# Tuning a minibinder for a bacterial DUF5655 domain-containing protein

Target sequence: MTADELMFFSPMPDALPLYEILCDRLRAECPDTILKVQQSQITFKARYGFAFVSLRRMKGCPEVFMIVSFSLSHRLESPRIALAVEPYPGRWTHHMIISEMGQIDDELLDWLREAHDFALTK

Starting binder, 92 residues: GPEERLRGISDDDLMFFAVNILNDLEDRAKDPRVKRAFSRLANRTEDRYFAEGDLRLTKEALIEIMKQLIRMLDTPEEKKAEHIRRVERALS

Predicted starting complex, target first:
């Protein structure tokens, strides 16, 4: 855990355990992942960014949460996706609300691995 | 088209897309000076948004990105020019 990551969660320190589990699981699944911490987001990169963590509040967010976002070439049809946006053809960015450790599951990691593989084809 | 895809996108998503695409442009660039320019623009876009609620740099970044994507299309140059004008209008 870097100082930049800790500072990113200073507005919501109770979300940090969720982030730690996600980061550990994602690093095991995609060991080539590089982190970039910015003011608005933490970006997981494999050559290009493929997954993102932010603390932006969306409709339906409880008191403690993080937003996990990822880009695919297609739109997922899952009730777990809070918002999906296609800013230009062939890139669907999905936003999920993560508020419990159990939501960081095999299905989410499969989607993040797919996003990782999509980024490598860019 | 591109103009319609950008309508109804929240201010948070506009900044998110601008920063993400600027990061991608930085990663793709080979010249270190160009990489630094994209990195600085992304940081300034975030600073303006969080400090002032100002989306002007965000919109400028998005316009430039959409122009690059349109230039890559296999369409006549007249159609590219029309699409570029529509993007500029939508984000202005």
């Amino acid at each position: 855990m870097t100082a930049d990551e800790l500072m990113f969660f200073s507005p919501m320190p109770d979300a940090l355990p969720l982030y730690e589990i996600l980061c550990d699981r994602l690093r095991a699944e995609c060991p080539d992942t590089i982190l970039k911490v910015q003011q608005s987001q933490i970006t997981f990169k494999a050559r290009y960014g493929f997954a993102f963590v932010s603390l932006r509040r969306m409709k339906g967010c409880p008191e403690v949460f993080m937003i996990v976002s990822f880009s695919l070439s297609h739109r997922l049809e899952s009730p777990r996706i809070a918002l999906a946006v296609e800013p230009y053809p062939g890139r669907w960015t999905h936003h999920m609300i993560i508020s419990e450790m159990g939501q960081i599951d095999d299905e989410l990691l499969d989607w993040l691995r797919e996003a990782h593989d999509f980024a490598l084809t860019k | 088209g591109p103009e319609e895809r950008l309508r109804g996108i929240s201010d948070d998503d506009l900044m998110f897309f601008a920063v993400n695409i600027l990061n991608d442009l930085e990663d793709r660039a080979k010249d270190p000076r160009v990489k630094r320019a994209f990195s600085r623009l992304a940081n300034r876009t975030e600073d303006r948004y969080f400090a002032e609620g100002d989306l002007r740099l965000t919109k400028e970044a998005l316009i430039e990105i959409m122009k690059q994507l349109i230039r890559m299309l296999d369409t006549p140059e007249e159609k590219k020019a029309e699409h570029i004008r529509r993007v500029e209008r939508a984000l202005s």

The site on this DUF5655 protein spans several strands and their loops. Binder helix 2 lies across target F52, T93 and H95, with salt bridges to target K36, K45, R56 and R91. Helix 3 meets the target's Q39–S40 loop, while several binder segments touch the target's P87–P89 loop.

All structures and changes in binding are computed by a model that judges predicted interfaces, not measured. Each trial mutates the parent sequence, the best design so far. Residues belong to the binder unless labelled as the target's.

## 1. F17H+L41Q

F17, in helix 2, rests against target V85, P87 and T93; L41, in helix 3, has no lasting target contact. What happens when both become polar?

Result: The modelled interface improves, and both mutations enter the parent sequence. H17 keeps only target P87. The binder shifts, bringing M15 to target R56 and R86 to target Y88, while I9 and D13 lose contacts. Neither mutation can be credited alone.

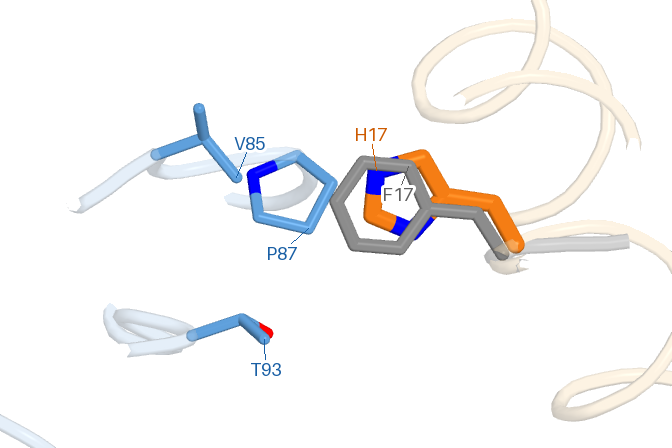
F17H, with the old side chain gray, the new one orange, and target V85, P87 and T93 blue. Only one of the repeated predictions is pictured each time, with dashes for its possible hydrogen bonds; the description keeps to bonds found in a majority of the models.

## 2. H17M+E26L

H17 touches target P87, and E26, further along helix 2, pairs with target K36. How do hydrophobic replacements fare?

Result: Binding is far less likely, by the model, which cannot place the binder reliably. Leucine cannot form the salt bridge, a plausible cost, though H17M may contribute.

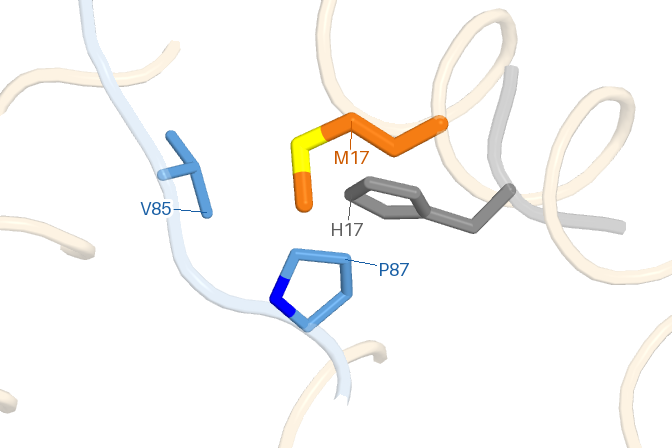
H17M with target V85 and P87.

## 3. F16Y+H17Q

F16, in helix 2, nestles against target F52, S69, T93 and H95; H17 touches target P87. What do tyrosine and glutamine do?

Result: The modelled interface holds about level, and the parent sequence stays. Y16 turns to target S40 and R56, and Q17 disengages. New salt bridges from D12 and D13 to target R56 may offset the lost packing.

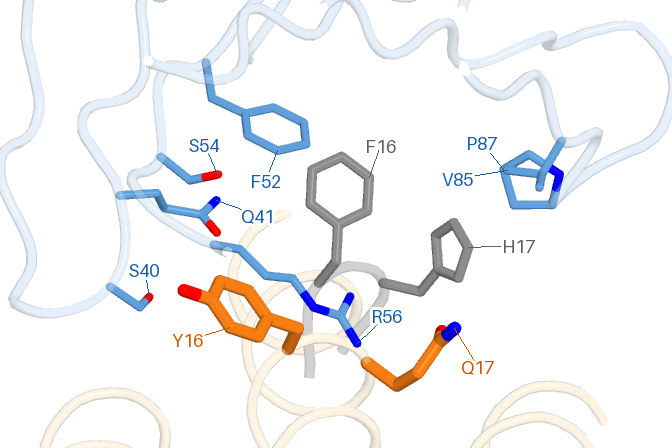
F16Y+H17Q with target S40, F52, R56 and P87.

## 4. N23D+S39K

N23, in helix 2, hydrogen-bonds to target K36 and Q38; S39, in helix 3, has no regular target partner. What does charging both do?

Result: The modelled interface deteriorates sharply. D23 forms a salt bridge with target K36 and still bonds to target Q38, while K39 stays unengaged, so the contacts do not explain the drop.

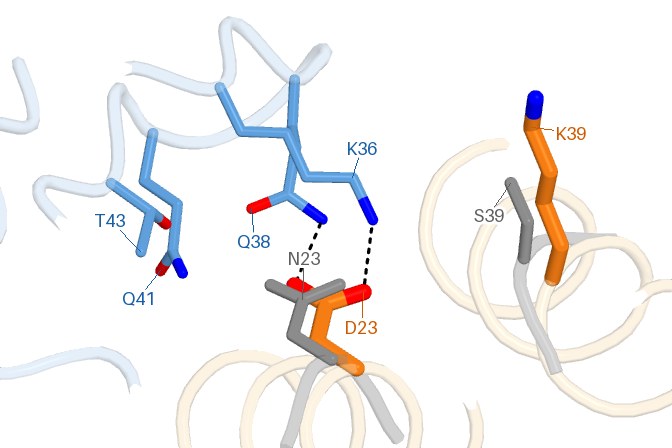
N23D+S39K with target K36 and Q38.

## 5. N20W

N20, midway along helix 2, hydrogen-bonds to target Q41 and touches target F52. How does a large ring compare?

Result: By the model, this variant is much less likely to bind. W20 spreads over target G49–F52 and R91, but the hydrogen bond disappears and F16 leaves target T93 and H95. The added bulk probably displaces F16.

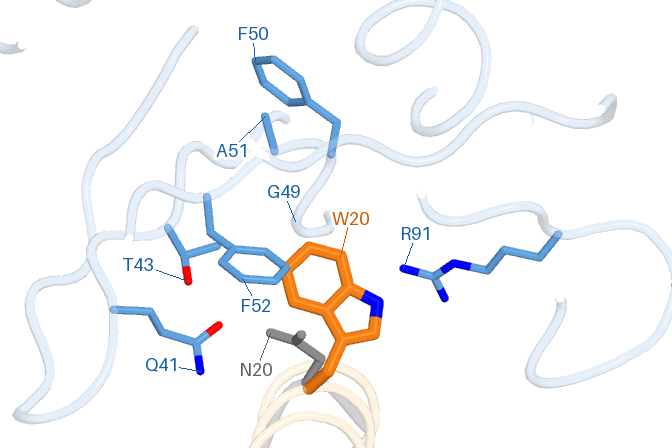
N20W with target Q41, G49–F52 and R91.

## 6. F16Y+H17T

F16 sits on the strands around target F52 and H95, and H17 on target P87. What if threonine accompanies the tyrosine?

Result: Predicted binding is about unchanged, so neither mutation is kept. As in trial 3, Y16 moves to target S40 and R56, residue 17 lets go, and salt bridges from D12 and D13 may compensate.

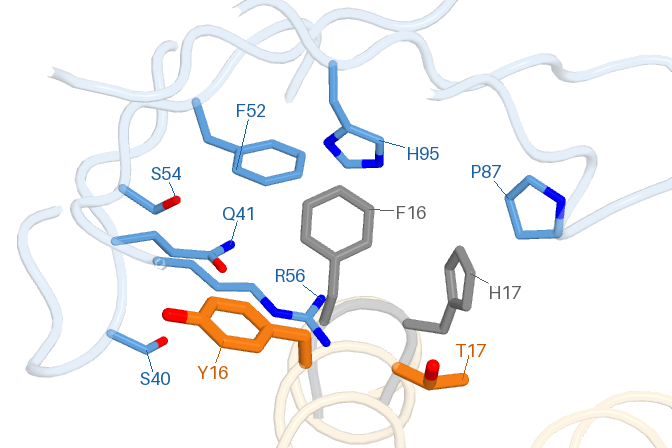
F16Y+H17T with target S40, F52, R56 and P87.

## 7. F16N

F16 presses its ring against target F52, S69, T93 and H95. What follows from substituting a small amide?

Result: The modelled interface deteriorates greatly. The binder shifts, and N16 trades that packing for a hydrogen bond to target R56. Since the tyrosine variants hold level, an aromatic ring seems to matter here.

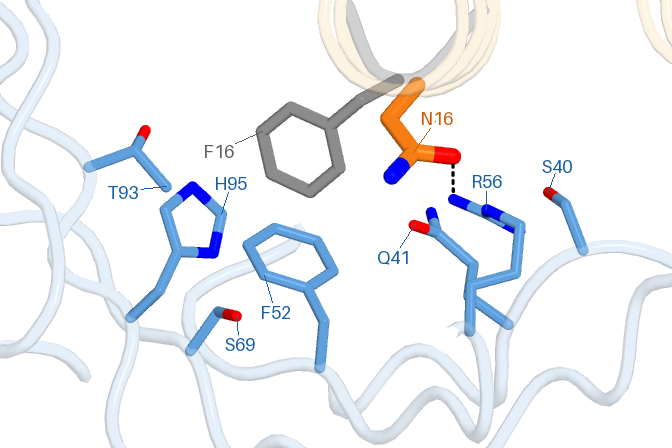
F16N with target F52, R56, S69, T93 and H95.

## 8. E46A+R85P

E46, in helix 3, hydrogen-bonds to the target's Q39–S40 backbone and S40 side chain. R85, in helix 5, grazes target Y88. How do alanine and proline fare?

Result: The model finds binding far less likely. The binder moves, A46 only brushes target S40, and P85 has no lasting contact. Lost hydrogen bonds and proline's disruption of a helix could both contribute.

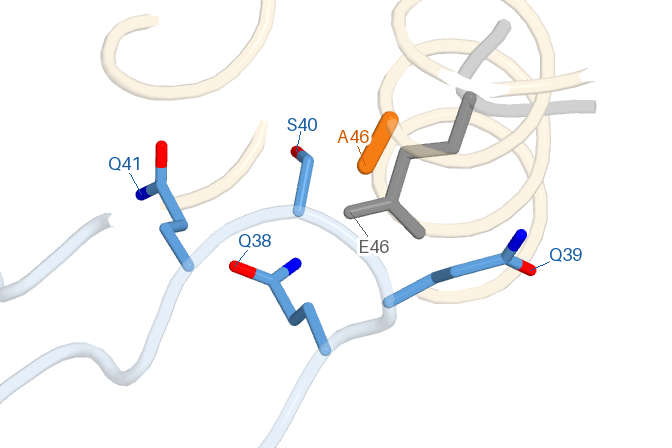
E46A with target Q38–Q41.

## 9. E46T+F50S

E46 bonds to target Q39 and S40, and F50, one helical turn away, leans on both. What do smaller hydroxyl side chains do?

Result: A large deterioration of the modelled interface follows. T46 still bonds to the loop, but S50 disengages, the binder shifts, and N20 loses its bond to target Q41. Shorter side chains may require a less favorable placement.

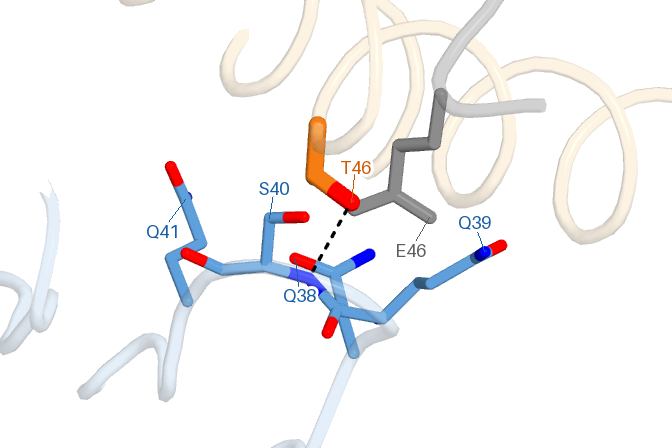
E46T with target Q38–Q41.

## 10. E46Y

E46 accepts hydrogen bonds from the target's Q39–S40 loop. What happens with tyrosine there?

Result: The design is much less likely to bind, by the model, and no reliable complex emerges. A bulky, neutral ring probably cannot reproduce the carboxylate's fit.

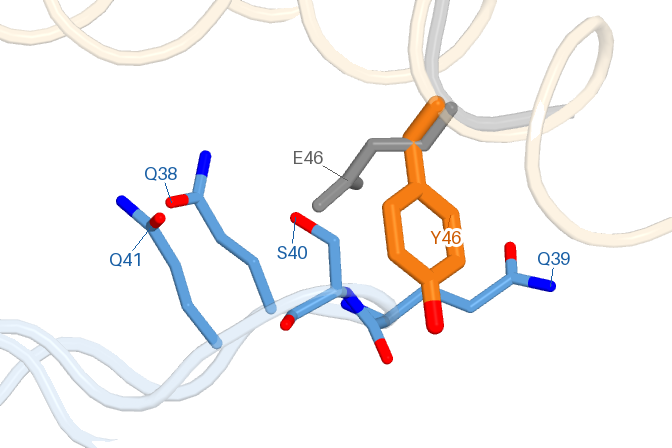
E46Y laid onto the parent's pose, with target Q38–Q41.

## 11. N23Q

N23 hydrogen-bonds to target K36 and Q38. What if its amide reaches one carbon further?

Result: Binding becomes far less likely, by the model, and the binder's placement is uncertain. With the amide preserved, side-chain length is the likely issue.

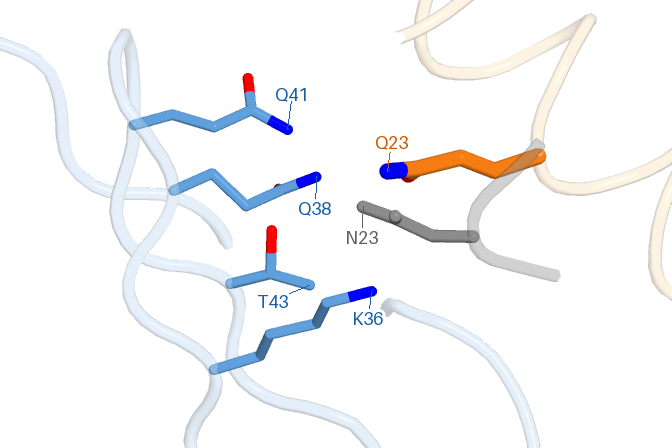
N23Q with target K36 and Q38.

## 12. F50Y+A90L

F50 lies against target Q39 and S40; A90, in helix 5, skims target P87. What does enlarging both do?

Result: The modelled interface deteriorates. Y50 keeps its partners, but the binder shifts, and neither L90 nor H17 holds target P87. That loss may matter, though neither mutation is isolated.

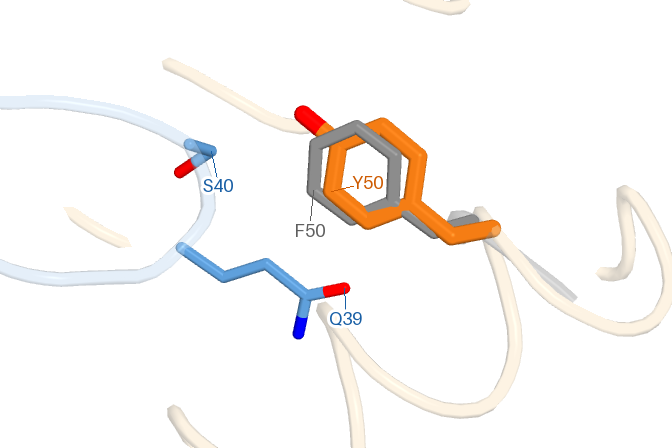
F50Y with target Q39 and S40.

## 13. L55A

L55 sits in a binder loop without a lasting target contact. What does trimming it do?

Result: The binder is more likely to bind, by the model, and L55A joins the parent sequence. A55 remains unengaged, but D24 bonds to the backbone of target G49, and A90 forms a backbone hydrogen bond with target P87. The benefit appears indirect.

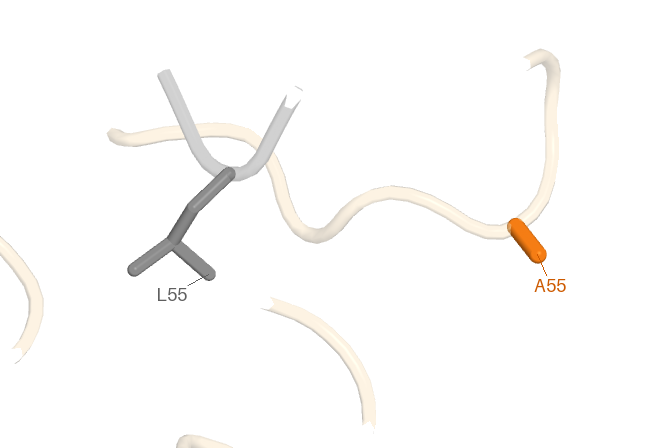
L55A, with the old binder laid onto the new pose and no target residue close enough to draw.

## 14. I9M

I9, in the loop before helix 2, has no persistent target contact in this parent sequence. How does flexible methionine compare?

Result: By the model, binding is less likely. M9 only grazes target V85, while D24 loses target G49 and F50 loses target Q39. These distant losses may be the cost.

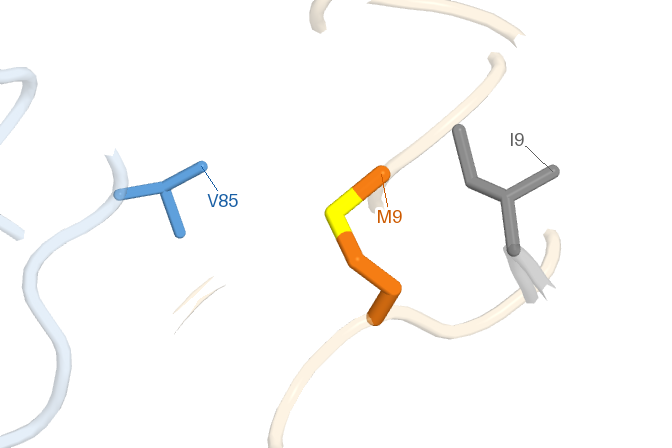
I9M with target V85, the old binder laid onto the new pose.

## 15. P2E+A37I

Neither P2, in helix 1, nor A37, in helix 3, regularly touches the target. What do added charge and bulk bring?

Result: The modelled interface deteriorates steeply. Neither new residue engages the target, yet both hydrogen bonds gained in trial 13 vanish, suggesting an indirect effect.

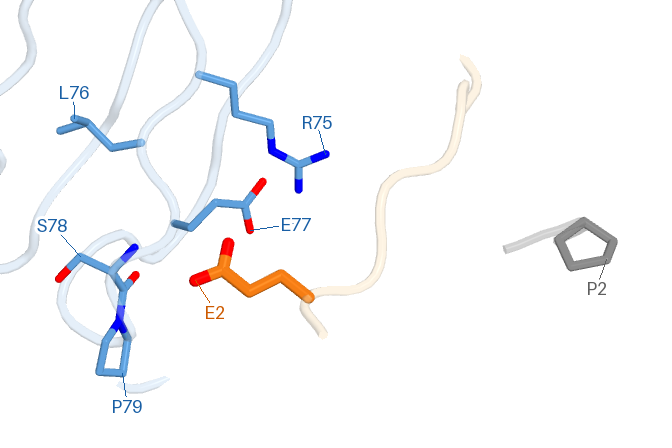
P2E with target R75–P79, the old binder laid onto the new pose.

## 16. E46D+A90E

E46 bonds to target Q39 and S40, and A90 to the backbone of target P87. What follows from shortening one acid and adding another?

Result: This pair is far less likely to bind, by the model. D46 keeps the loop bonds, and E90 exchanges target P87 for target Y88 and a salt bridge with target R91. Contacts lost by M15 and D24 may contribute, but the cause is unclear.

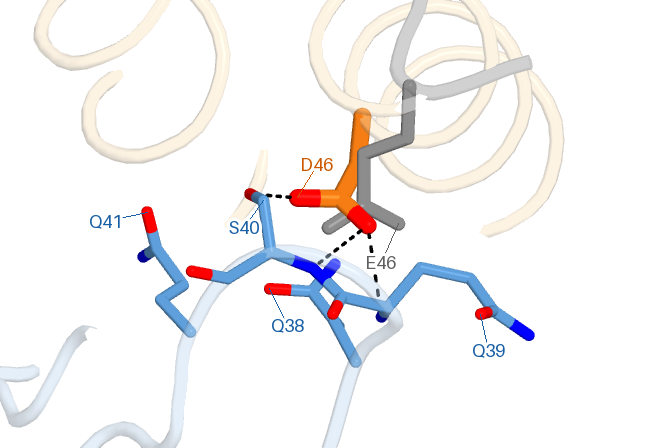
E46D with target Q38–Q41.

## 17. A37I

A37 has no lasting target contact. What does isoleucine do on its own?

Result: The modelled interface deteriorates heavily. I37 stays off the target, and the bonds from trial 13 again disappear. The branched side chain may alter how the binder's helices sit together.

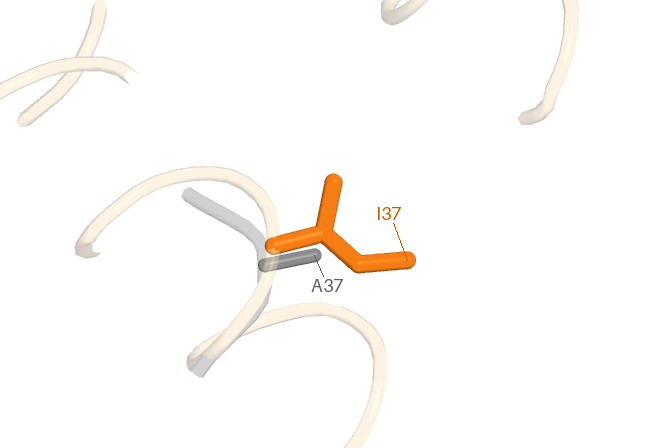
A37I, with no target residue close enough to draw.

## 18. A37I+K80Y

Like A37, K80 in helix 5 lacks a regular target partner. What happens when both change?

Result: The modelled interface improves, and the parent sequence takes both mutations. Neither residue engages the target, but R5, in helix 1, gains a salt bridge and hydrogen bond with target E86 and touches target P87. Comparison with trial 17 credits K80Y when I37 is present, perhaps through packing within the binder.

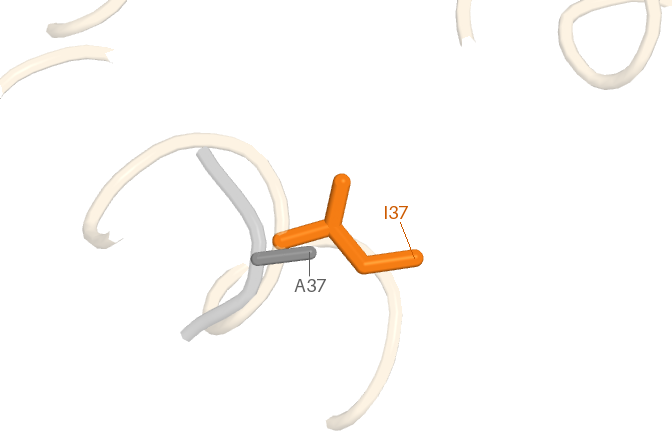
A37I, with no target residue near enough to show.

## 19. H17V+N23A

H17 now touches target P87 and T93, while N23 bonds to target K36 and Q38. How do small nonpolar residues fare?

Result: The model makes binding much less likely. V17 keeps only target P87, and A23 merely brushes target Q38 and Q41. Losing N23's hydrogen bonds is a likely cause, though H17V may share responsibility.

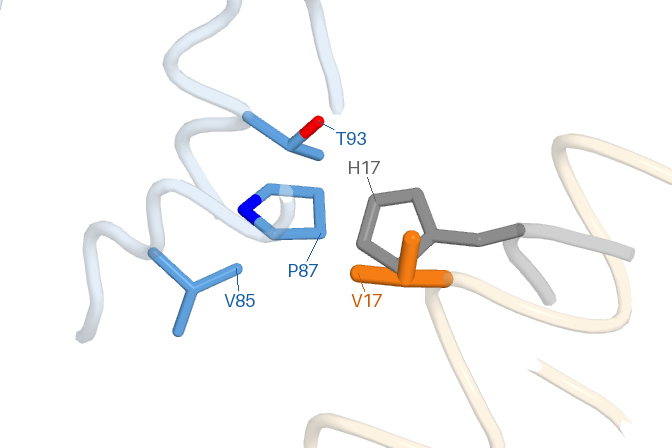
H17V with target V85, P87 and T93.

## What this target wants

The best design, from trial 18, carries F17H+A37I+L41Q+L55A+K80Y. By the model, it is far more likely to bind than the start, and its interface is confidently predicted.

Final sequence: GPEERLRGISDDDLMFHAVNILNDLEDRAKDPRVKRIFSRQANRTEDRYFAEGDARLTKEALIEIMKQLIRMLDTPEEKYAEHIRRVERALS

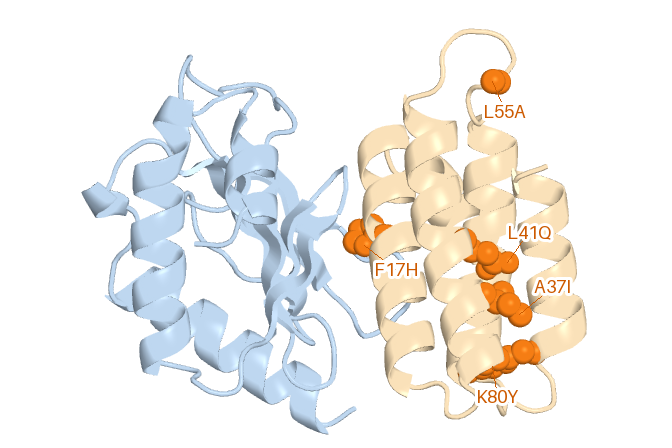
The final complex, with the target pale blue, the binder pale orange and side chains differing from the start as orange spheres.

The predictions favor an aromatic ring at binder position 16 and compact asparagines at 20 and 23, facing the target's strands. They favor glutamate at 46, accompanied by F50, against the target's Q39–S40 loop. Acidic D13, D24, E26 and D27 complement target R56, R91, K36 and K45 respectively, though none is tested alone.

They disfavor a small amide at 16, tryptophan at 20, a longer amide at 23 and tyrosine at 46; every paired replacement of N23 or E46 also fares poorly. Away from the interface, they favor alanine at 55, and isoleucine at 37 only alongside Y80, so such positions are best judged in combination.